User: Which surface of the target does this antibody Fv cover? The target is a WYL domain-containing protein from an unclassified Bacillus.

Target: MNSTLLRSLKEDSLLEIIYLSEKGQVSQRRIQVLDLTEEYVRAYCFLRKTNRTFKISNILSCRISSQRYKYSG

Starting Fv: VH: EVQLVESGGALVQPGRSLRLSCAASGFTDSRDIMHWVRQAPGKGLEWVSGIDESIEWIGYADSVKGRFTISRDNAKNSLYLQVNSLRAEDTALYYCVKTSVEISESSLTYQLEVYWGQGTLVTVSS VL: DIVMTQFPLSLPVTPGEPASISCRSSQSYVGDDDVSTVDWYLQKPGQSPQLLIYLLSSRASGVPDRFSGSGSGTDFTLKISRVEAEDVGVYYCMQDQGEWTFGQGTRLEIK

Predicted starting complex, target first:
């Protein structure tokens, strides 16, 4: 998990994640990692079109994607 | 040594325009996000604009949207802010800010770094 | 729009004593699909701001362990276990949603 997040940050690669919210909801997200700690990752979330903070322990799966998106904020 | 040096601030009349510049030096090729943050005399910090070219993102505070334009020239390691239709409330010290994350693959460690310049003063007075 | 409100606005402290600064956001993202965090900055007299704490509780490079951050929901706290003379300045909380929203600042002074 952490090595994939670090690789995404270093390579500017998009990630596809399956995330479990604090309320037990499961969602798929496409994100661009901005920074991280042992516990949290701060990322731009393409679904929400804003920066979000995810708890790493709640990321159920994580994959590098080659596809990049354009957006305006 | 990492440095951010702002320039272009001046005393101007309302309705005029200025171009603020920020020259960056001493940085590696790590991914970064750059921002302008301003501080009116004796007041707190106010975010103005940001740019992250890796995801083609540009943002503006509502107070400056439509009047200010942020841009970046990577060949010159420079950040710009075109400030048009200046108002008295735009009077402030304008900081250039750069965020980056340094990663060591051998130890799987990382460190967020946030660098601030000294600021360039814009005074808007009739 | 998010508003970040700090309390107290002015904090006189005796050297060696603890200090605590509160920050409250007008909205919470905890009930959405992520967690809420803040970053903390210190602006010493005559200087540009410097990062103290990011992502709620992580200390920036060179920041002593007497600084700690915590919180959840809309309520966040910066604590200094023992205030030193070099800690004088204005403390800002900040929430990053692409756009940055700063609190109004807390001036810490030695009395």

Expert: The heavy chain covers a helix bearing target Leu6, Leu9 and Lys10, plus the strand around Gln32 and Asp35. The light chain covers Tyr40, Thr53 and a basic patch of Arg29, Arg42, Arg48 and Arg52. Numbering is sequential along each chain. All structures and binding changes here are computed by a model, not measured.

User: What happens with light-chain aspartate 34 to glycine and glutamine 97 to leucine?

Expert: The pair far outperforms the start in silico and becomes the running best. Light-chain Asp34 lies against target Arg52 and Thr53, forming a salt bridge with the arginine, while glycine only grazes Tyr19, Thr53 and Phe54. Position 97 keeps its backbone hydrogen bond to target Thr50. These contacts don't explain the gain, and this step cannot separate the mutations.

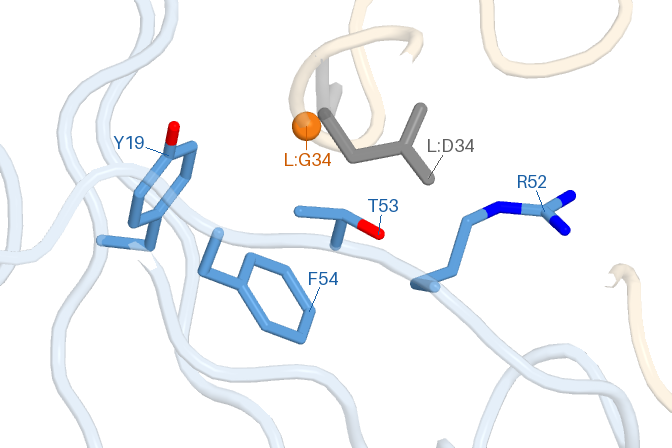
Light-chain aspartate 34 to glycine near target Arg52, Thr53 and Phe54, with the old residue gray, the new orange and the target blue. Throughout, dashed lines are the polar contacts of just the one model drawn; only those that persist from model to model count as bonds in the text.

User: And light-chain glycine 34 to glutamine?

Expert: It is predicted to be severely damaging. Glycine brushes the target, but glutamine finds no lasting contact, which suggests that a long side chain fits poorly here.

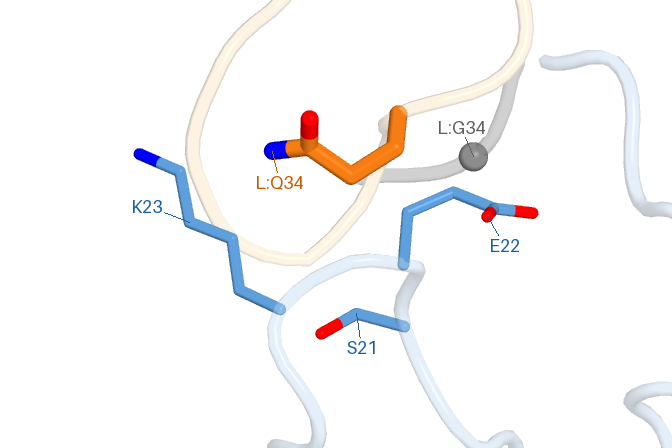
Light-chain glycine 34 to glutamine near target Ser21, Glu22 and Lys23, with the old binder overlaid on the new pose.

User: What about heavy-chain tryptophan 57 to leucine with light-chain valine 35 to arginine?

Expert: This greatly underperforms in silico, with no reliable placement on the target. Heavy-chain Trp57 only skims target Tyr44, whereas light-chain Val35 rests on Tyr40 and Thr53 and pairs backbones with the latter. Arginine may be too long and positive for this basic surface, though either mutation could be responsible.

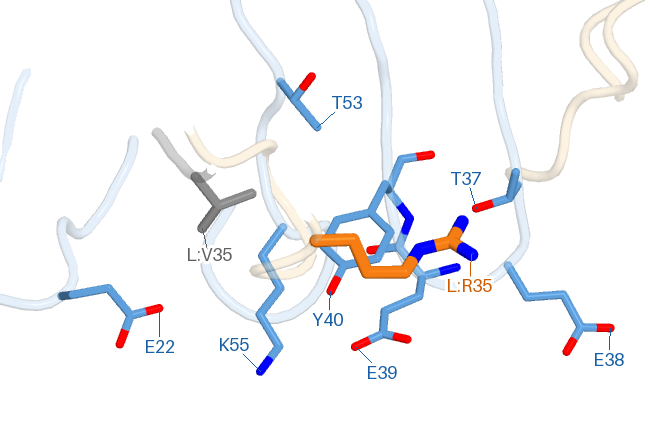
Light-chain valine 35 to arginine, overlaid on the earlier pose, near target Tyr40 and Thr53.

User: How do light-chain aspartate 33 to methionine and leucine 97 to glutamate fare?

Expert: They are predicted to be highly damaging, and the complex becomes uncertain. Light-chain Asp33 forms salt bridges with target Arg29 and Arg48, which neutral methionine cannot replace. That is a plausible cost, but the new charge at position 97, whose backbone bonds to target Thr50 in the running best, may also matter.

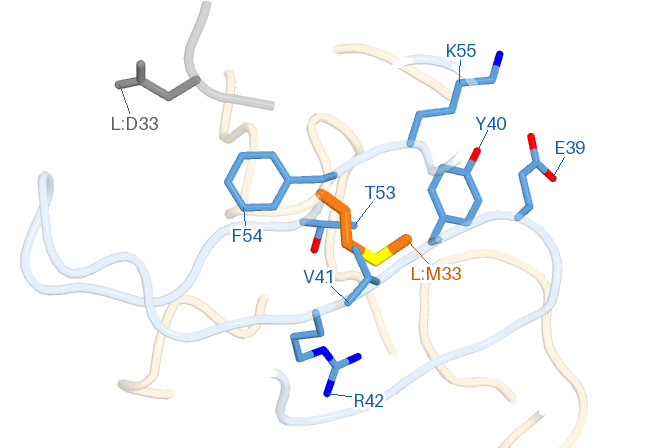
Light-chain aspartate 33 to methionine, overlaid on the earlier pose, with target Tyr40, Arg42 and Thr53.

User: Suppose the step is heavy-chain tyrosine 110 to alanine with light-chain glycine 34 to threonine?

Expert: It outperforms the running best in silico, so both mutations carry forward. Heavy-chain Tyr110 lies against target Leu6, Leu36 and Thr37 and bonds to the Thr37 backbone, while alanine scarcely reaches that area. Light-chain Thr34 gains contact with target Arg52 and Phe54. Compact threonine may fit where glutamine does not, though its share of the gain is unknown.

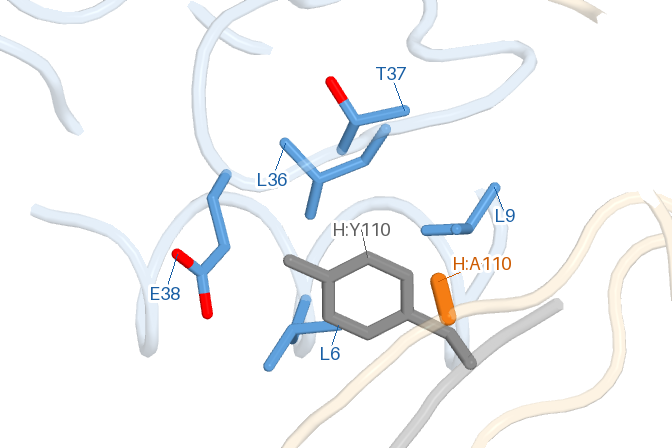
Heavy-chain tyrosine 110 to alanine near target Leu6, Leu36 and Thr37.

User: What of light-chain leucine 56 to valine and leucine 97 to isoleucine?

Expert: In silico, the pair underperforms. Position 56 still touches target Tyr40, and position 97 keeps its backbone bond to Thr50. Both new side chains branch closer to the backbone, but the contacts leave the decline unexplained.

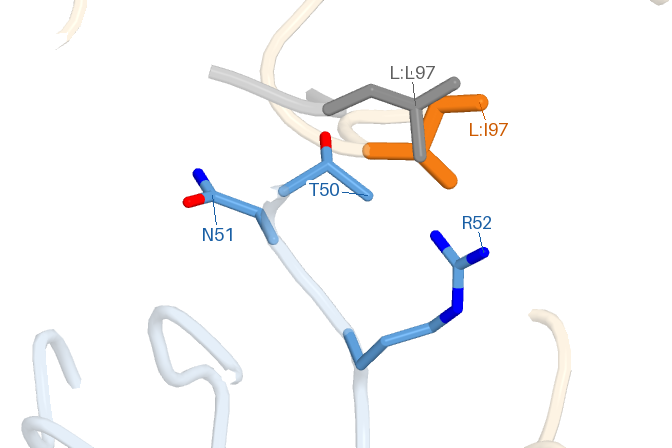
Light-chain leucine 97 to isoleucine near target Thr50, Asn51 and Arg52.

User: And heavy-chain isoleucine 55 to leucine with light-chain aspartate 39 to isoleucine?

Expert: That is predicted to be very damaging, and no dependable pose emerges. In the running best, heavy-chain Ile55 nestles against target Gln32, Tyr44 and Phe46, while light-chain Asp39 pairs with Arg42. Removing that arginine's countercharge could be costly, as could reshaping the contact with the aromatic rings.

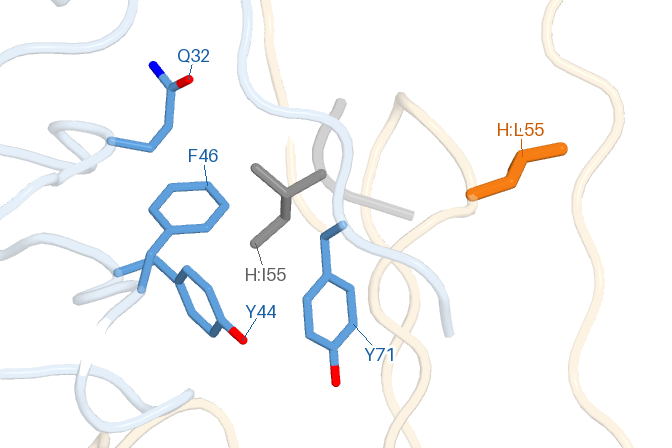
Heavy-chain isoleucine 55 to leucine, overlaid on the earlier pose, near target Gln32, Tyr44 and Phe46.

User: What comes of light-chain tyrosine 29 to leucine and glycine 98 to leucine?

Expert: They underperform by a wide margin in silico. Position 29 loses its hold on target Arg52. Position 98 goes from grazing Asn51 to pressing on target Tyr44, Thr50 and Asn51, but light-chain Thr37 leaves target Tyr40 and Thr53. The added bulk may shift the light chain, trading existing contacts for new ones.

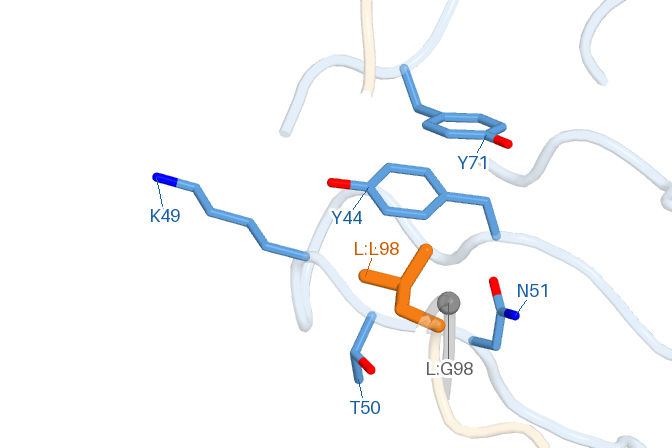
Light-chain glycine 98 to leucine near target Tyr44, Thr50 and Asn51.

User: How about heavy-chain aspartate 52 to asparagine?

Expert: This mutation is predicted to be advantageous and joins the running best. Aspartate merely brushes target Leu34, whereas asparagine hydrogen-bonds to Gln32. The amide is similar in size but neutral and able to donate a hydrogen bond, which probably suits this spot. Elsewhere, heavy-chain Arg31 trades its salt bridge with target Asp12 for a bond to the Lys10 backbone.

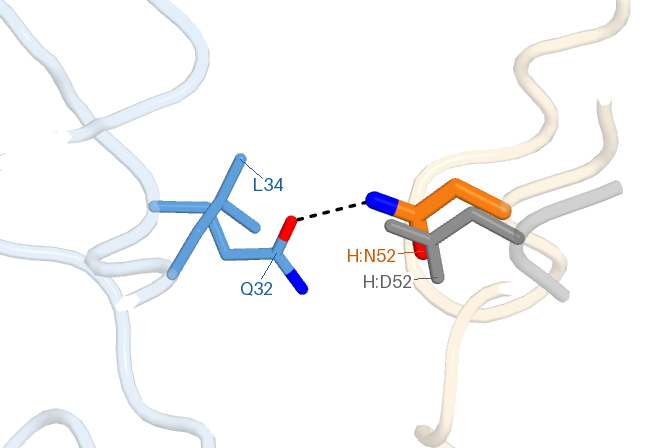
Heavy-chain aspartate 52 to asparagine near target Gln32 and Leu34.

User: And light-chain valine 30 to leucine with tyrosine 54 to valine?

Expert: Together they strongly underperform in silico. Position 30 loses a faint contact with target Glu22. Light-chain Tyr54, a framework residue, leans on target Thr37, which valine hardly reaches. The heavy-chain Asn52 bond to target Gln32 also disappears, so the disturbance seems to spread across the interface.

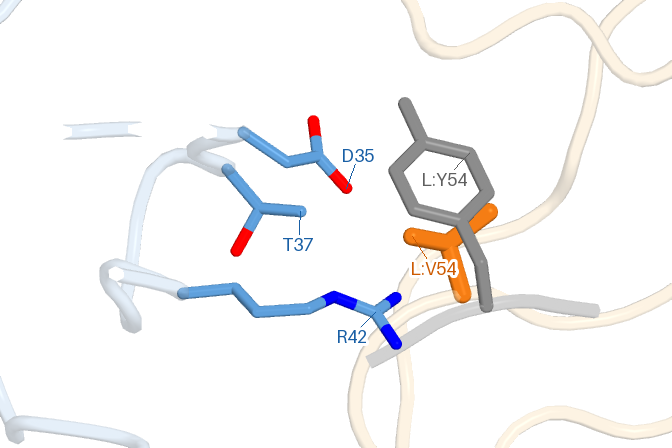
Light-chain tyrosine 54 to valine near target Asp35, Thr37 and Arg42.

User: What does light-chain leucine 55 to asparagine do?

Expert: It is predicted to be severely damaging, leaving no convincing complex. Leucine sits among target Leu36, Thr37, Tyr40 and Arg42. Polar asparagine presumably cannot supply the same hydrophobic contact.

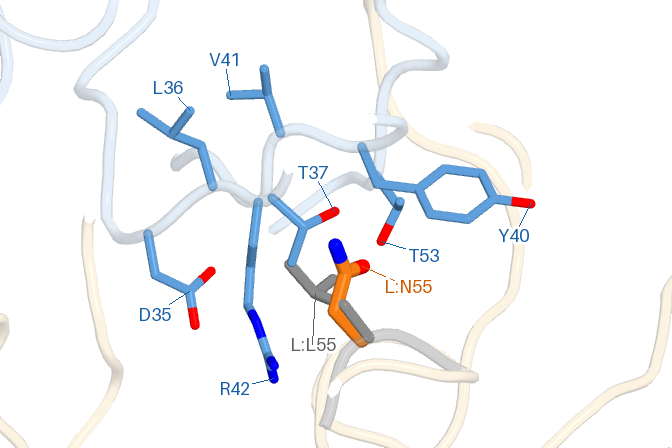
Light-chain leucine 55 to asparagine, overlaid on the earlier pose, near target Leu36, Thr37, Tyr40 and Arg42.

User: And light-chain leucine 55 to phenylalanine?

Expert: Phenylalanine also greatly underperforms in silico, again without a trustworthy placement. The ring is hydrophobic, but larger and flatter than leucine. Taken with asparagine, this suggests that the site by target Tyr40 and Arg42 selects for shape as well as hydrophobicity.

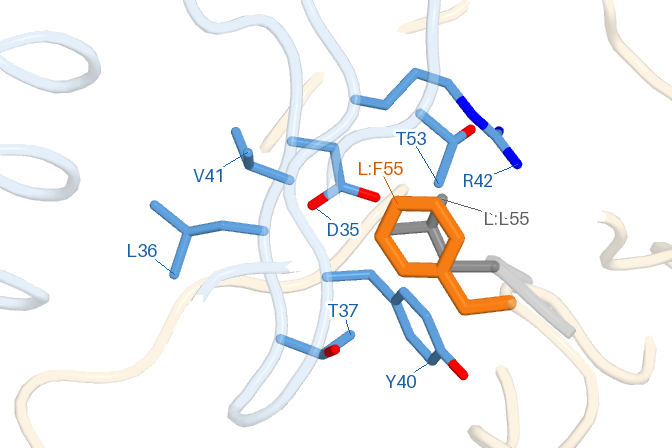
Light-chain leucine 55 to phenylalanine near target Leu36, Thr37, Tyr40 and Arg42.

User: What about heavy-chain leucine 108 to valine with light-chain glycine 98 to asparagine?

Expert: The step is predicted to be highly damaging. Valine keeps leucine's contact with target Leu6, and asparagine turns a glancing approach into contact with Thr50 and a bond to the Asn51 backbone. However, heavy-chain Asn52 and Ile55 both lose target Gln32. Both replacements of light-chain Gly98 accompany losses elsewhere, hinting that glycine fits best, though neither is tested alone.

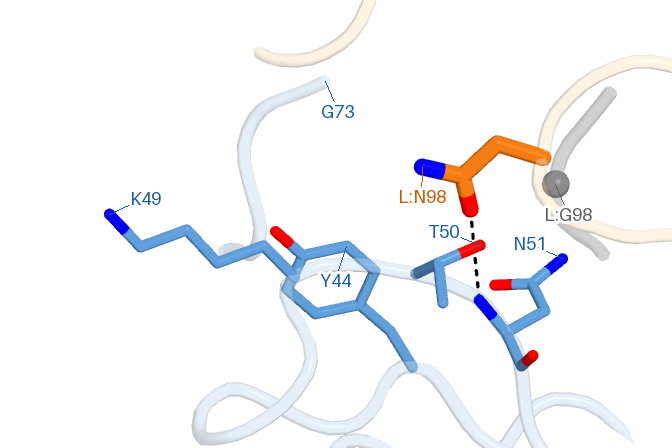
Light-chain glycine 98 to asparagine near target Tyr44, Thr50 and Asn51.

User: How does heavy-chain glutamate 56 to methionine fare?

Expert: It is predicted to be tolerated, with essentially no change, so the running best keeps glutamate. Glutamate touches target Tyr71 and methionine has no stable partner, implying that this contact contributes little.

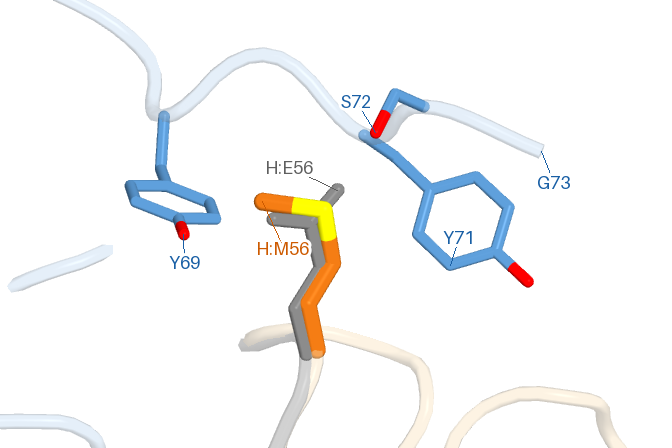
Heavy-chain glutamate 56 to methionine near target Tyr69 and Tyr71.

User: And light-chain aspartate 96 to leucine?

Expert: In silico, it underperforms sharply. Aspartate forms a salt bridge with target Arg42 and a hydrogen bond with Asn51. Leucine touches both but can make neither bond, and heavy-chain contacts with target Gln32 and Tyr44 fall away. This site appears to need the carboxylate's chemistry more than mere bulk.

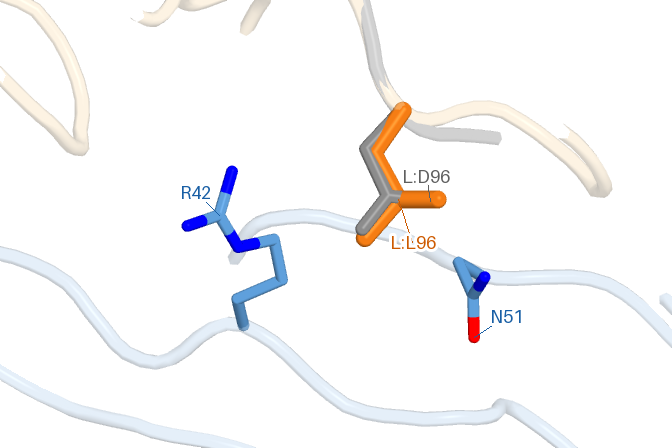
Light-chain aspartate 96 to leucine near target Arg42 and Asn51.

User: What happens with heavy-chain serine 54 to valine and light-chain tyrosine 54 to phenylalanine?

Expert: The pair roughly matches the running best in silico and is not carried forward. Valine replaces serine's hydrogen bond to target Gln32 with simple packing. Phenylalanine still rests on target Thr37, suggesting that the tyrosine hydroxyl is dispensable.

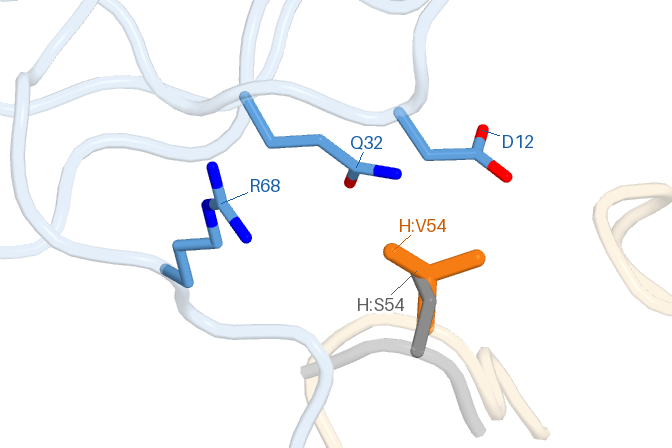
Heavy-chain serine 54 to valine near target Asp12, Gln32 and Arg68.

User: What of heavy-chain isoleucine 55 to valine with light-chain leucine 97 to glutamine?

Expert: These are predicted to be very damaging. Isoleucine reaches target Gln32, Tyr44, Phe46 and Tyr71, while the shorter valine holds none steadily. Glutamine keeps the backbone bond to target Thr50 but loses the one to Asn51. The missing hydrophobic contact is a plausible cause, though either mutation may contribute.

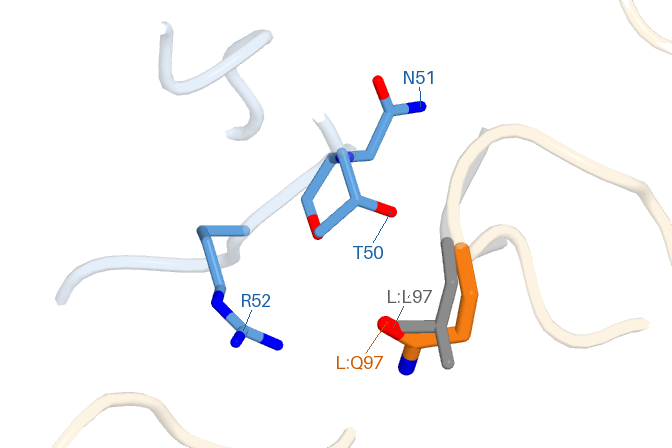
Light-chain leucine 97 to glutamine near target Thr50, Asn51 and Arg52.

User: Which design is best overall?

Expert: It combines heavy-chain aspartate 52 to asparagine and tyrosine 110 to alanine with light-chain aspartate 34 to threonine, by way of glycine, and glutamine 97 to leucine. It far outperforms the start in silico, with a confidently predicted interface.

Final Fv: VH: EVQLVESGGALVQPGRSLRLSCAASGFTDSRDIMHWVRQAPGKGLEWVSGINESIEWIGYADSVKGRFTISRDNAKNSLYLQVNSLRAEDTALYYCVKTSVEISESSLTAQLEVYWGQGTLVTVSS VL: DIVMTQFPLSLPVTPGEPASISCRSSQSYVGDDTVSTVDWYLQKPGQSPQLLIYLLSSRASGVPDRFSGSGSGTDFTLKISRVEAEDVGVYYCMQDLGEWTFGQGTRLEIK

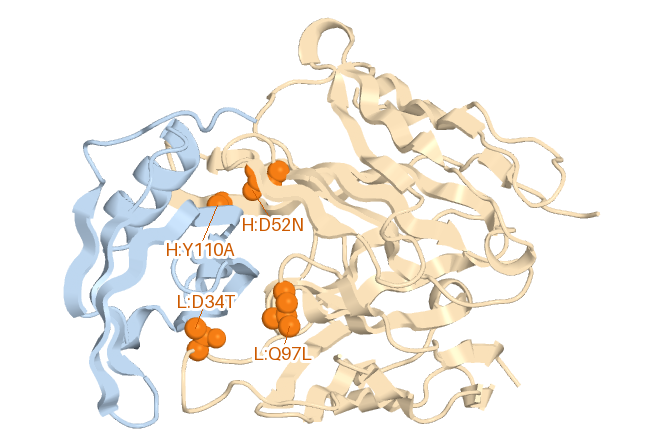
The whole final complex, with the target pale blue, the binder pale orange and side chains that differ from the start as orange spheres.

User: What does this target want from a binder?

Expert: The predictions favor acidic side chains facing its arginines: light-chain Asp96 at target Arg42 most clearly, with light-chain Asp33 and Asp39 supported only by paired mutations. They also favor closely fitted aliphatic residues, especially light-chain Leu55, and probably light-chain Val35 by target Tyr40 and heavy-chain Ile55 by Tyr44 and Phe46.

On the heavy chain, they prefer a neutral amide at 52 facing target Gln32, while positions 56 and 110 seem more forgiving. On the light chain, they lean toward a small uncharged residue at 34, an aromatic ring at 54, leucine at 97 and glycine at 98. They argue against a long side chain at light-chain 34, a polar or bulky one at light-chain 55, stripping countercharges from target Arg42, and adding local contacts at the expense of the wider interface.